A minibinder against a Microbacteriaceae cupin

The target was a cupin from Microbacteriaceae, possibly a single domain of the protein.

Target sequence: MIDHADDFDILATGIPALVSLAPTREGRVSVGRVFDGDRLRVRTLNIPAGVTLAEHVSGVPVLIHVASGRVTMDIGGHAHELGQGALVRAAGDVVHEVHAIEDAQLVLTFHPEE

Starting binder sequence: LKKILKKIKKKVVKKLKEFKNLKSPDAILNAFMNLIKVLMLKDGVKYEKQPPEIKEFIKEVVKEFKKEFPKEFGKEDLENEVEDILDI

Folding the sequences together gives this model.
């Protein structure tokens, strides 16, 4: 977990820093804690090629950013292929599933409404 | 709620036995983590805010998992990893 000052943090300096928080583990998803605030929670996910993060809901609004790699996301009843730079917004009750086509590093930003 | 969770636990134990066909300890753990995400698909409430009964249920499920895979995971500290996966 990155230590931070009251007014700002540099949470990760790049993709290698994100990988350090959620290292690659063959055959499984790794979760890294990036930030925990009252109205903002940030996580990073390392999903190796061929690995699936099973369907779930976020519970609060979420932005899902593909920082590197490529995934298929099943959301809204449809499959979407998403590469580096992709950005998805999902309401907290929207079911989604993520499958890594290539080793993928994701950044998830959770936005609790209160 | 207790009776419903007991029924679900029985189904979970049955499902865990199917994981023995997986290729590696990491594949087994991934399947387990996916199972608990599906179990908690419900209302999206953060794990730390769940009622004590739900938290105790998840702890029981982790214990059953370690019981099924004692060589692979009997000594593993899985509780933090479970909380992390349930937090996303």
């Amino acid at each position: 977990m990155i230590d931070h000052a009251d007014d700002f943090d540099i949470l990760a300096t790049g993709i290698p820093a994100l990988v350090s928080l959620a290292p690659t583990r063959e055959g499984r998803v790794s979760v890294g804690r990036v930030f925990d605030g009252d109205r903002l929670r940030v996580r990073t996910l390392n999903i190796p090629a061929g690995v699936t993060l099973a369907e779930h809901v976020s519970g609060v609004p979420v932005l899902i950013h593909v920082a590197s790699g490529r995934v298929t996301m099943d959301i809204g009843g449809h499959a979407h292929e998403l590469g580096q730079g992709a950005l998805v917004r999902a309401a907290g009750d929207v079911v989604h599933e993520v499958h890594a086509i290539e080793d993928a590093q994701l950044v998830l930003t959770f936005h609790p409404e209160e | 709620l207790k009776k419903i969770l007991k029924k679900i636990k029985k189904k979970v134990v049955k499902k865990l036995k199917e994981f023995k066909n997986l290729k590696s300890p990491d594949a087994i753990l991934n399947a387990f983590m996916n199972l608990i995400k599906v179990l908690m698909l419900k209302d999206g409430v953060k794990y730390e805010k769940q009622p004590p009964e739900i938290k105790e249920f998840i702890k029981e499920v982790v214990k059953e998992f370690k019981k099924e895979f004692p060589k692979e995971f009997g000594k593993e500290d899985l509780e933090n990893e479970v909380e992390d996966i349930l937090d996303i």

All structures and changes in binding described here were computed, and none was measured.

The first round introduced Met33Gln into the binder's second helix, and predicted affinity was much higher. Neither methionine nor glutamine kept a lasting contact with the target, so direct interactions did not explain the gain. Elsewhere, binder Ile85 came to rest against target Val29, which may reflect an indirect effect on how the binder's helices sat. This variant became the template, the design on which further mutations were made.

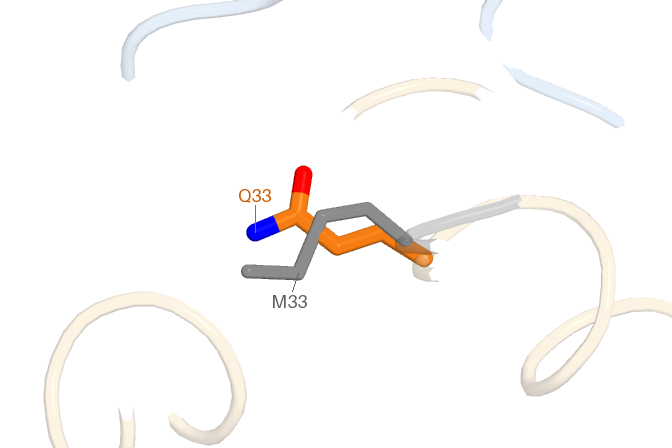
Met33Gln, with the old side chain gray and the new one orange; target residues, blue in close-ups, are too distant to appear here. Each close-up shows one of several predicted models, with close polar atoms joined by dashes; the discussion ignores those that don't recur across predictions.

With Lys37Thr + Glu76Asp + Asp84Tyr, the modelled interface deteriorated severely, and the binder could no longer be placed reliably. In the template, binder Lys37 lay against target Leu53 and His56, Glu76 grazed target Arg28, and Asp84 touched target Val31 while forming a salt bridge with target Arg33. Tyrosine cannot supply that charge pairing, a plausible cost, although the three mutations were not separated. The template was kept.

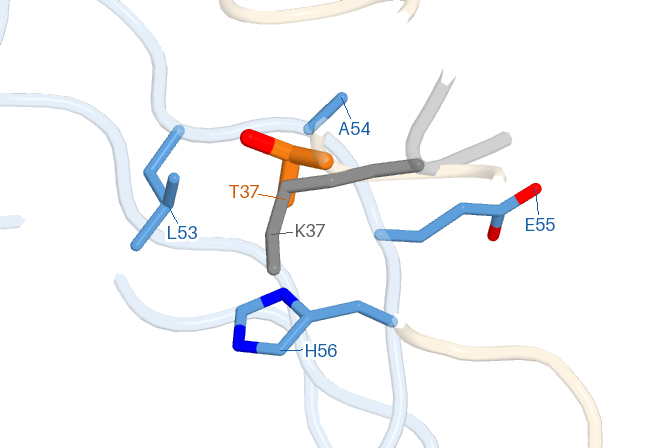
Lys37Thr, overlaid on the earlier pose, beside target Leu53, Ala54, Glu55 and His56.

The next round combined Lys37Val + Val38Asn + Leu41Lys and gave a much lower predicted affinity. Binder positions 37 and 38 retained their partners. Binder Leu41, however, had nestled among target Glu55, His56, Val57 and Val95, whereas lysine reached only His56. Binder Asp26 also stopped packing against target Arg28. A charged side chain may be a poor match for the partly nonpolar patch facing position 41, but the other mutations could share the blame. None was retained.

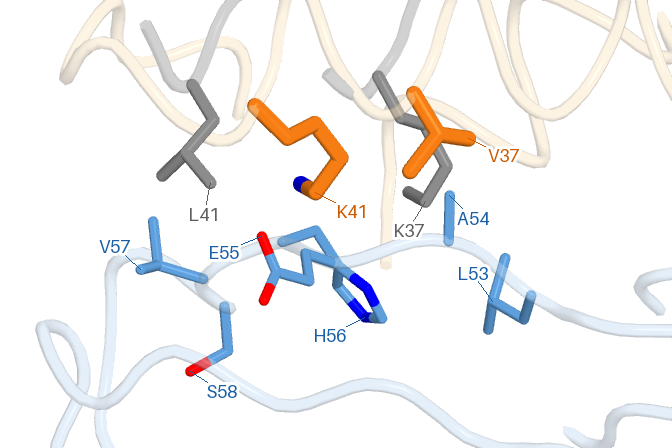
Leu41Lys and Lys37Val near target Leu53 through Ser58, with the old binder overlaid on the new pose.

Val38Thr, made alone, also lowered predicted affinity sharply and was discarded. The valine had only brushed target Ala54 and Glu55, and threonine, similar in shape but polar, held no persistent contact. Binder Gln33 gained a hydrogen bond to the backbone of target Val29, but binder Asp26 and Asn30 let go of target Arg28, and Asp26 ended up near the like charge of target Glu26. This more distant disturbance may account for the loss.

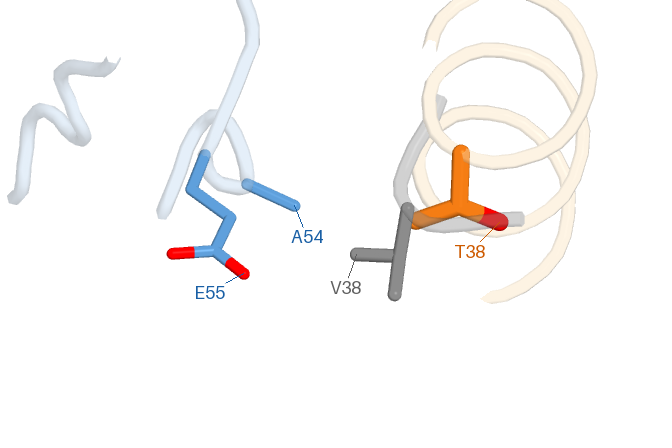
Val38Thr beside target Ala54 and Glu55.

Lys37Met came next, and the modelled interface deteriorated greatly. Methionine preserves much of lysine's hydrocarbon reach while removing its charge. No dependable binding arrangement emerged, however, so the fate of the contacts with target Leu53 and His56 could not be read. The template stayed as it was.

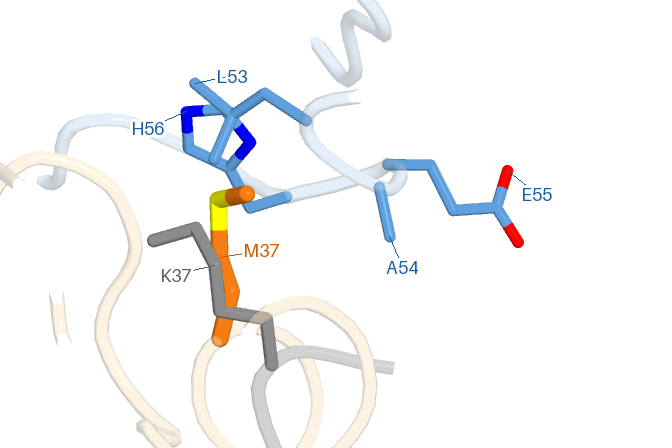
Lys37Met, superimposed on the earlier pose, with target Leu53 through His56.

Ala27Met + Asp43Glu + Ile85Tyr raised predicted affinity. Binder Ala27 had only skimmed target Glu26 and Gly27, while methionine packed against the glycine. Binder Tyr85 kept the isoleucine's contact with target Val29 and exchanged target Val31 for Leu53. Binder position 43 remained unengaged. The larger side chains may have covered the surface well enough to offset a lost salt bridge between binder Glu81 and target Arg25, though no single mutation could be credited. All three entered the template.

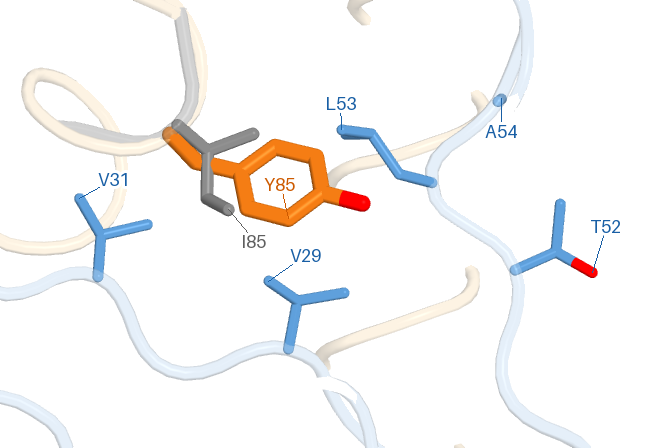
Ile85Tyr among target Val29, Val31, Thr52, Leu53 and Ala54.

When Tyr85Lys was tried, predicted affinity fell steeply, and the binder's placement became uncertain. The tyrosine had rested on target Val29 and Leu53. Those hydrocarbon side chains offer nothing to compensate a buried charge, which suggests why isoleucine and tyrosine were accommodated and lysine was not. Tyrosine stayed.

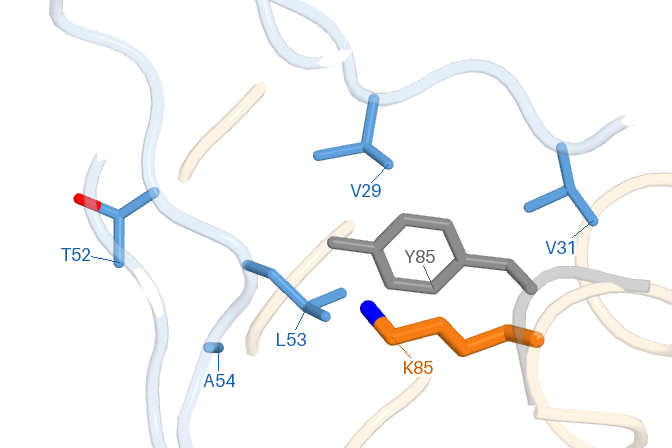
Tyr85Lys with target Val29, Val31 and Thr52 through Ala54.

Glu81Tyr + Tyr85Phe + Ile88Val left predicted affinity about the same. Binder Phe85 still met target Val29 and Leu53, so that packing did not require the hydroxyl. Binder position 81 lost its salt bridge to target Arg28, and the shorter Val88 no longer reached target Val31, Leu53 or Leu108. New hydrogen bonds from binder Asn30 to the backbone of target Val29 and Thr52 may have compensated. The set was not adopted.

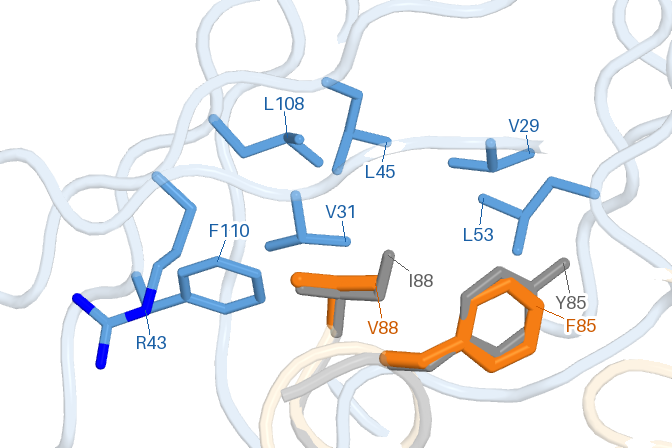
Ile88Val and Tyr85Phe with target Val29, Val31, Arg43, Leu45, Leu53, Leu108 and Phe110.

The modelled interface was next probed with Leu29Met + Lys46Val + Glu81Leu, and it deteriorated. Binder Met29 leaned on target Arg28 as leucine had, and binder Val46 found target Val57, where lysine had only grazed target Gly59. Binder Leu81, however, could not form the salt bridge to Arg28. Binder Asn34 also lost its hydrogen bond to the backbone of target Ala54, and binder Lys37 left target Leu53. Since the previous round had tolerated losing that bridge, these other losses may have mattered. The template was unchanged.

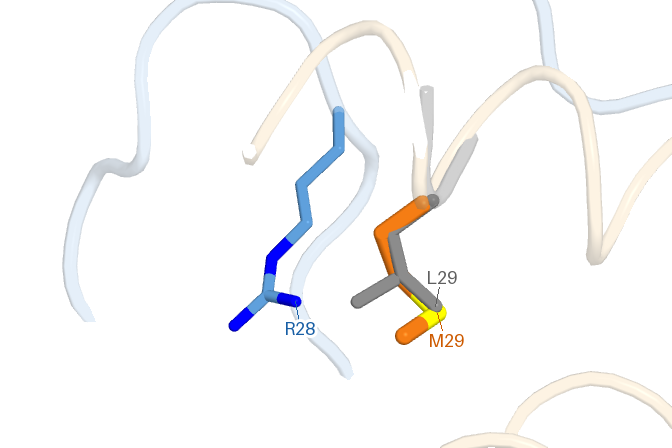
Leu29Met beside target Arg28.

Asp26Gln made predicted affinity far lower and was rejected. Glutamine still touched target Arg28, but offered a neutral hydrogen bond in place of a salt bridge. The binder shifted, and its Asn34 lost the hydrogen bonds to the backbone of target Thr52 and Ala54. New salt bridges, from binder Glu76 to target Arg28 and from binder Glu81 to target Arg25, did not rescue the design. The aspartate appeared to help hold the binder in register.

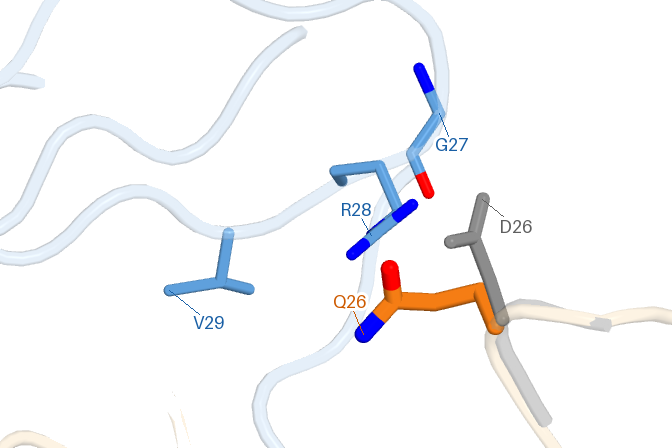
Asp26Gln near target Gly27, Arg28 and Val29, with the old binder superimposed on the new pose.

After Lys71Glu, predicted affinity was essentially unchanged. Neither residue at this binder loop position engaged the target consistently, which probably explains why even a charge reversal mattered so little. The template kept its lysine.

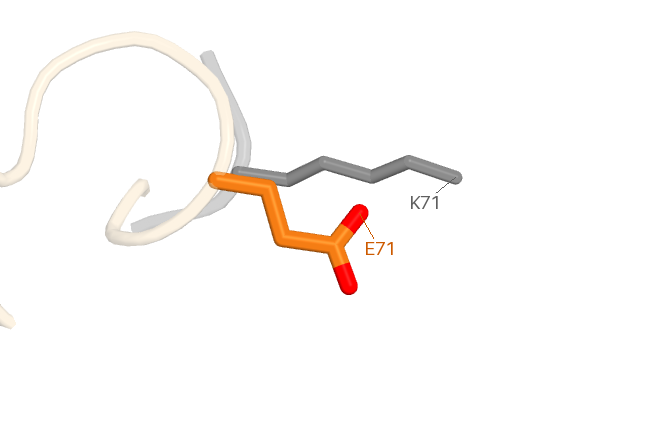
Lys71Glu, with no target residue near enough to be drawn.

The following round made Lys37Met + Gly44Lys + Lys75Asp, and the modelled interface improved. Binder Met37 lay against target Leu53 and His56 just as lysine had, and binder loop positions 44 and 75 had no stable partner on the target before or after. The backbone of binder Ile88 lost a hydrogen bond to target His56. These contacts did not explain the gain. Because Lys37Met had fared badly alone in an earlier template, its effect seemed to depend on the surrounding sequence. The three mutations were carried forward together.

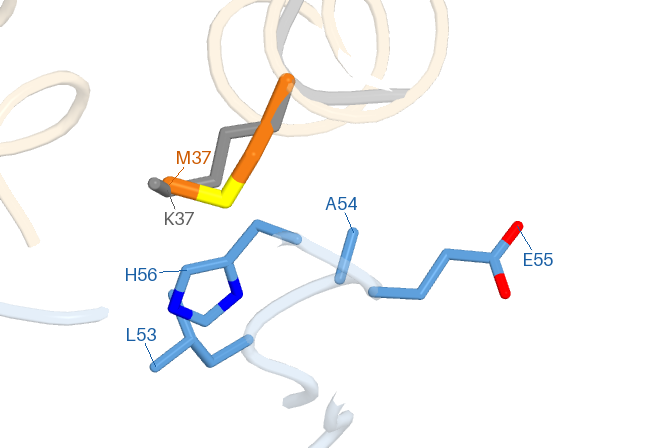
Lys37Met with target Leu53, Ala54, Glu55 and His56.

On this template, Asp26Thr caused a large drop in predicted affinity. Threonine hydrogen-bonded to the backbone of target Glu26 and touched target Gly27 and Arg28, but gave up the salt bridge to Arg28 and the contact with target Arg25. Binder Ile88 also came away from target Phe110. As with glutamine, a neutral polar group seemed unable to replace the carboxylate, and aspartate was kept.

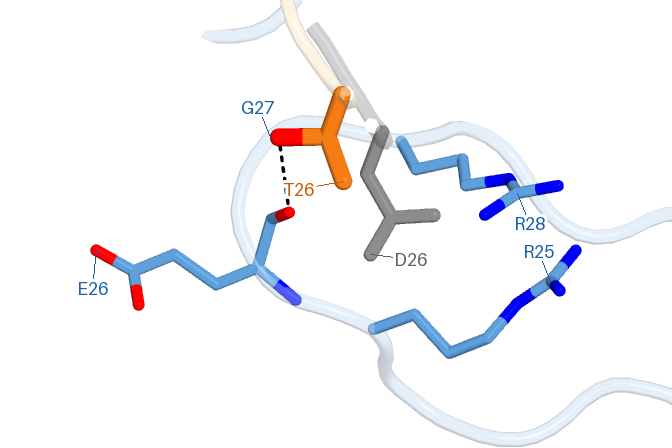
Asp26Thr beside target Arg25, Glu26, Gly27 and Arg28.

With Asn30Lys + Tyr47Asn + Glu48Trp, the modelled interface deteriorated markedly. Binder Glu48 had touched target Val60, whereas tryptophan settled against target Leu40, Arg41, Phe110 and Pro112. Binder position 47 remained marginal. The binder moved, and its residues 29 and 30 ceased packing against target Arg28, while its Met27 left target Gly27. The bulky ring may have drawn it out of position, or the new lysine may have been repelled by the arginine. The variant was dropped.

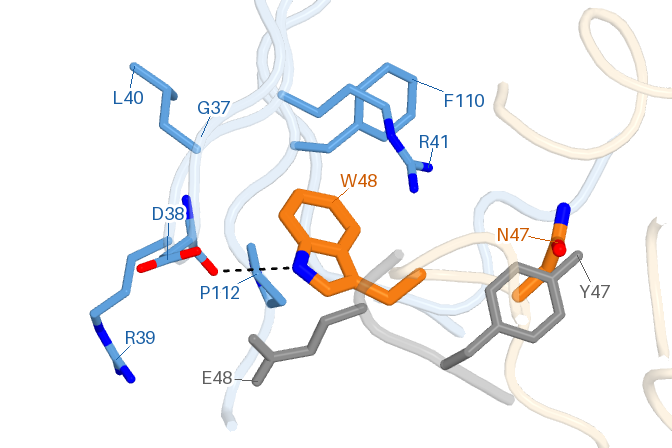
Glu48Trp and Tyr47Asn near target Asp38, Leu40, Arg41, Phe110 and Pro112, with the old binder overlaid on the new pose.

Asp26Leu + Asp87Glu + Ile88Val gave a lower predicted affinity and was set aside. Binder Leu26 stayed against target Arg25 and Arg28 but had no charge to pair with them. Binder Glu87 switched its salt bridge from target Arg41 to Arg43, and binder Val88 lost target Arg43 and Phe110 while picking up Leu53. The missing charge at position 26 was a likely contributor, given the single mutations there.

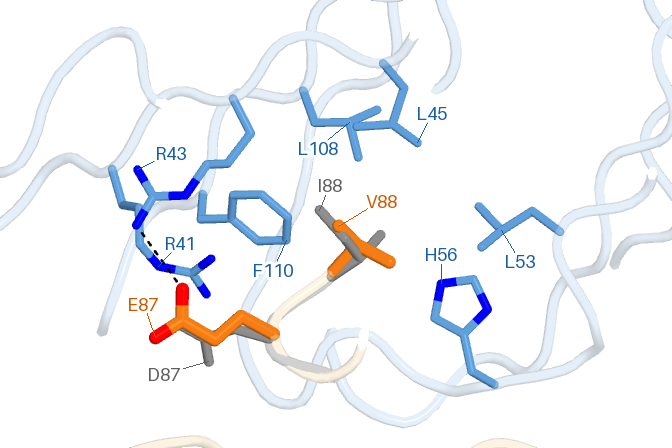
Ile88Val and Asp87Glu with target Arg41, Arg43, Leu45, Leu53, His56, Leu108 and Phe110.

For Asp26Glu + Val38Asn + Asp87Lys, predicted affinity was again lower. Binder Glu26 preserved the charge yet formed no salt bridge with target Arg28, hinting that length mattered too. Binder Asn38, like valine, only brushed the target. Binder Lys87 kept its backbone hydrogen bond to target Arg41 but replaced an attractive charge pair with a repulsive one. Either lost bridge could have contributed, and the template stood.

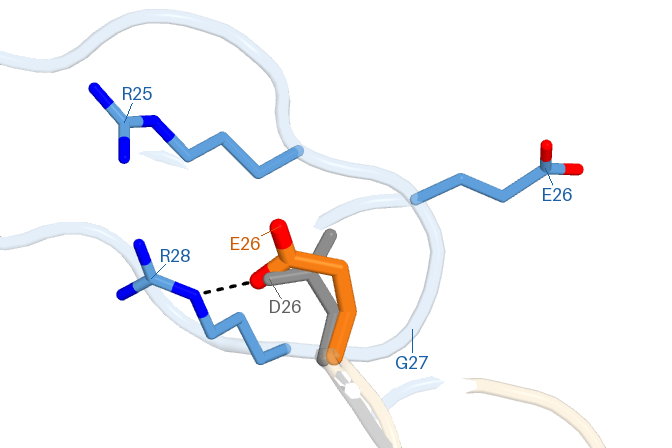
Asp26Glu alongside target Arg25 through Arg28.

Asp26Met alone made the modelled interface deteriorate. Methionine lay along target Gly27 and Arg28 without the salt bridge. Binder Asn30 gained hydrogen bonds to the backbone of target Val29 and Thr52, and binder Met37 reached target Ala54, which perhaps made the loss milder than with glutamine or threonine. Aspartate remained.

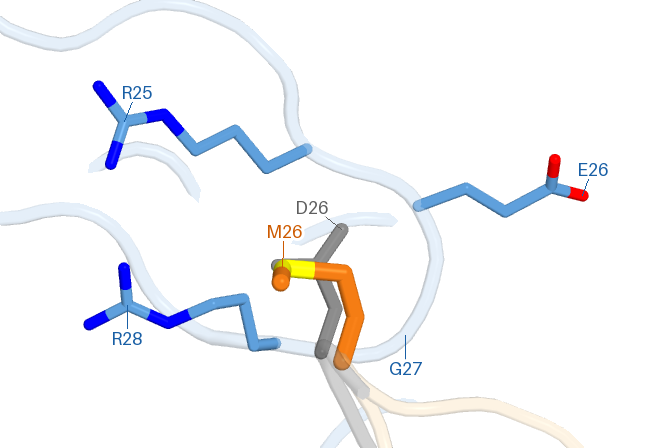
Asp26Met with target Arg25, Glu26, Gly27 and Arg28.

Ile88Val by itself made no appreciable difference to predicted affinity. At the binder's C terminus, valine kept target Val31, Leu45 and His56, gave up target Arg43, Leu108 and Phe110, and gained target Leu53. This largely hydrophobic site evidently accepted either branched side chain. The template retained isoleucine.

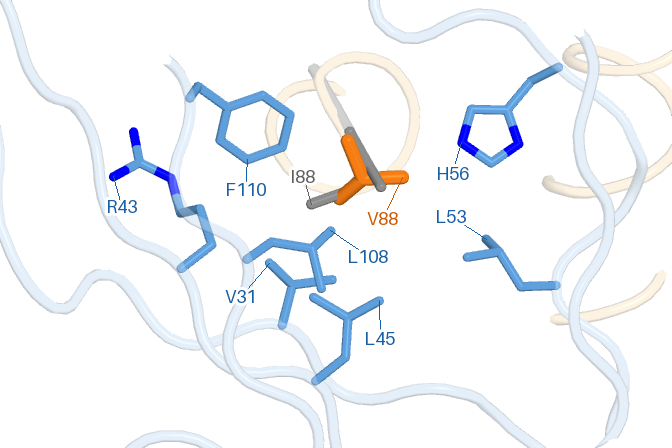
Ile88Val among target Val31, Arg43, Leu45, Leu53, His56, Leu108 and Phe110.

Asn30Glu produced a much lower predicted affinity and was not kept. The asparagine had rested against target Arg28. Glutamate preserved that contact, added target Gly27 and Val29, and hydrogen-bonded to the latter's backbone, so the contacts alone did not explain the loss. One possibility is that its carboxylate was partly stripped of water without gaining a salt bridge in return.

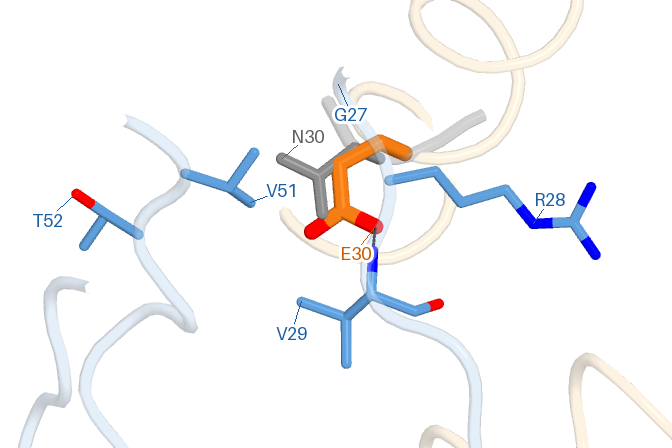
Asn30Glu near target Gly27, Arg28, Val29, Val51 and Thr52.

The best design overall therefore carried Ala27Met + Met33Gln + Lys37Met + Asp43Glu + Gly44Lys + Lys75Asp + Ile85Tyr. Its predicted affinity was far higher than that of the starting binder, and its interface was modelled with confidence.

Final binder sequence: LKKILKKIKKKVVKKLKEFKNLKSPDMILNAFQNLIMVLMLKEKVKYEKQPPEIKEFIKEVVKEFKKEFPKEFGDEDLENEVEDYLDI

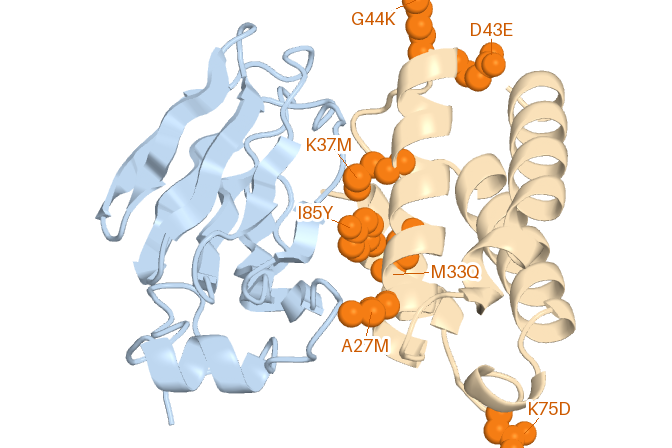
The whole final complex, with the target pale blue, the binder pale orange and the side chains that differ from the start as orange spheres.

Against this target, the predictions favored acidic side chains facing the arginines. The clearest case was aspartate at binder position 26, paired with target Arg28, a bridge that no replacement reproduced. Binder Asp84 and Asp87 paired with target Arg33 and Arg41, although they were changed only alongside other residues. The bridge from binder Glu81 appeared more dispensable.

Between these charges, the predictions favored nonpolar packing: an aromatic ring at binder position 85 against target Val29 and Leu53, isoleucine or valine at 88 against target Val31 and Leu45, and probably leucine at 41 near target His56 and Val95. In the binder's second helix they preferred Asn30, Gln33 and Val38, the latter two despite little direct contact, while the unmutated Asn34 bonded to the backbone of target Thr52 and Ala54. Binder Met37 was favored only in the company of other mutations. The changes to avoid, by these predictions, were replacing binder Asp26, putting a charge at 30 or lysine at 85, making 38 polar, and gaining new contacts at the cost of the hold on the target loop around Arg28.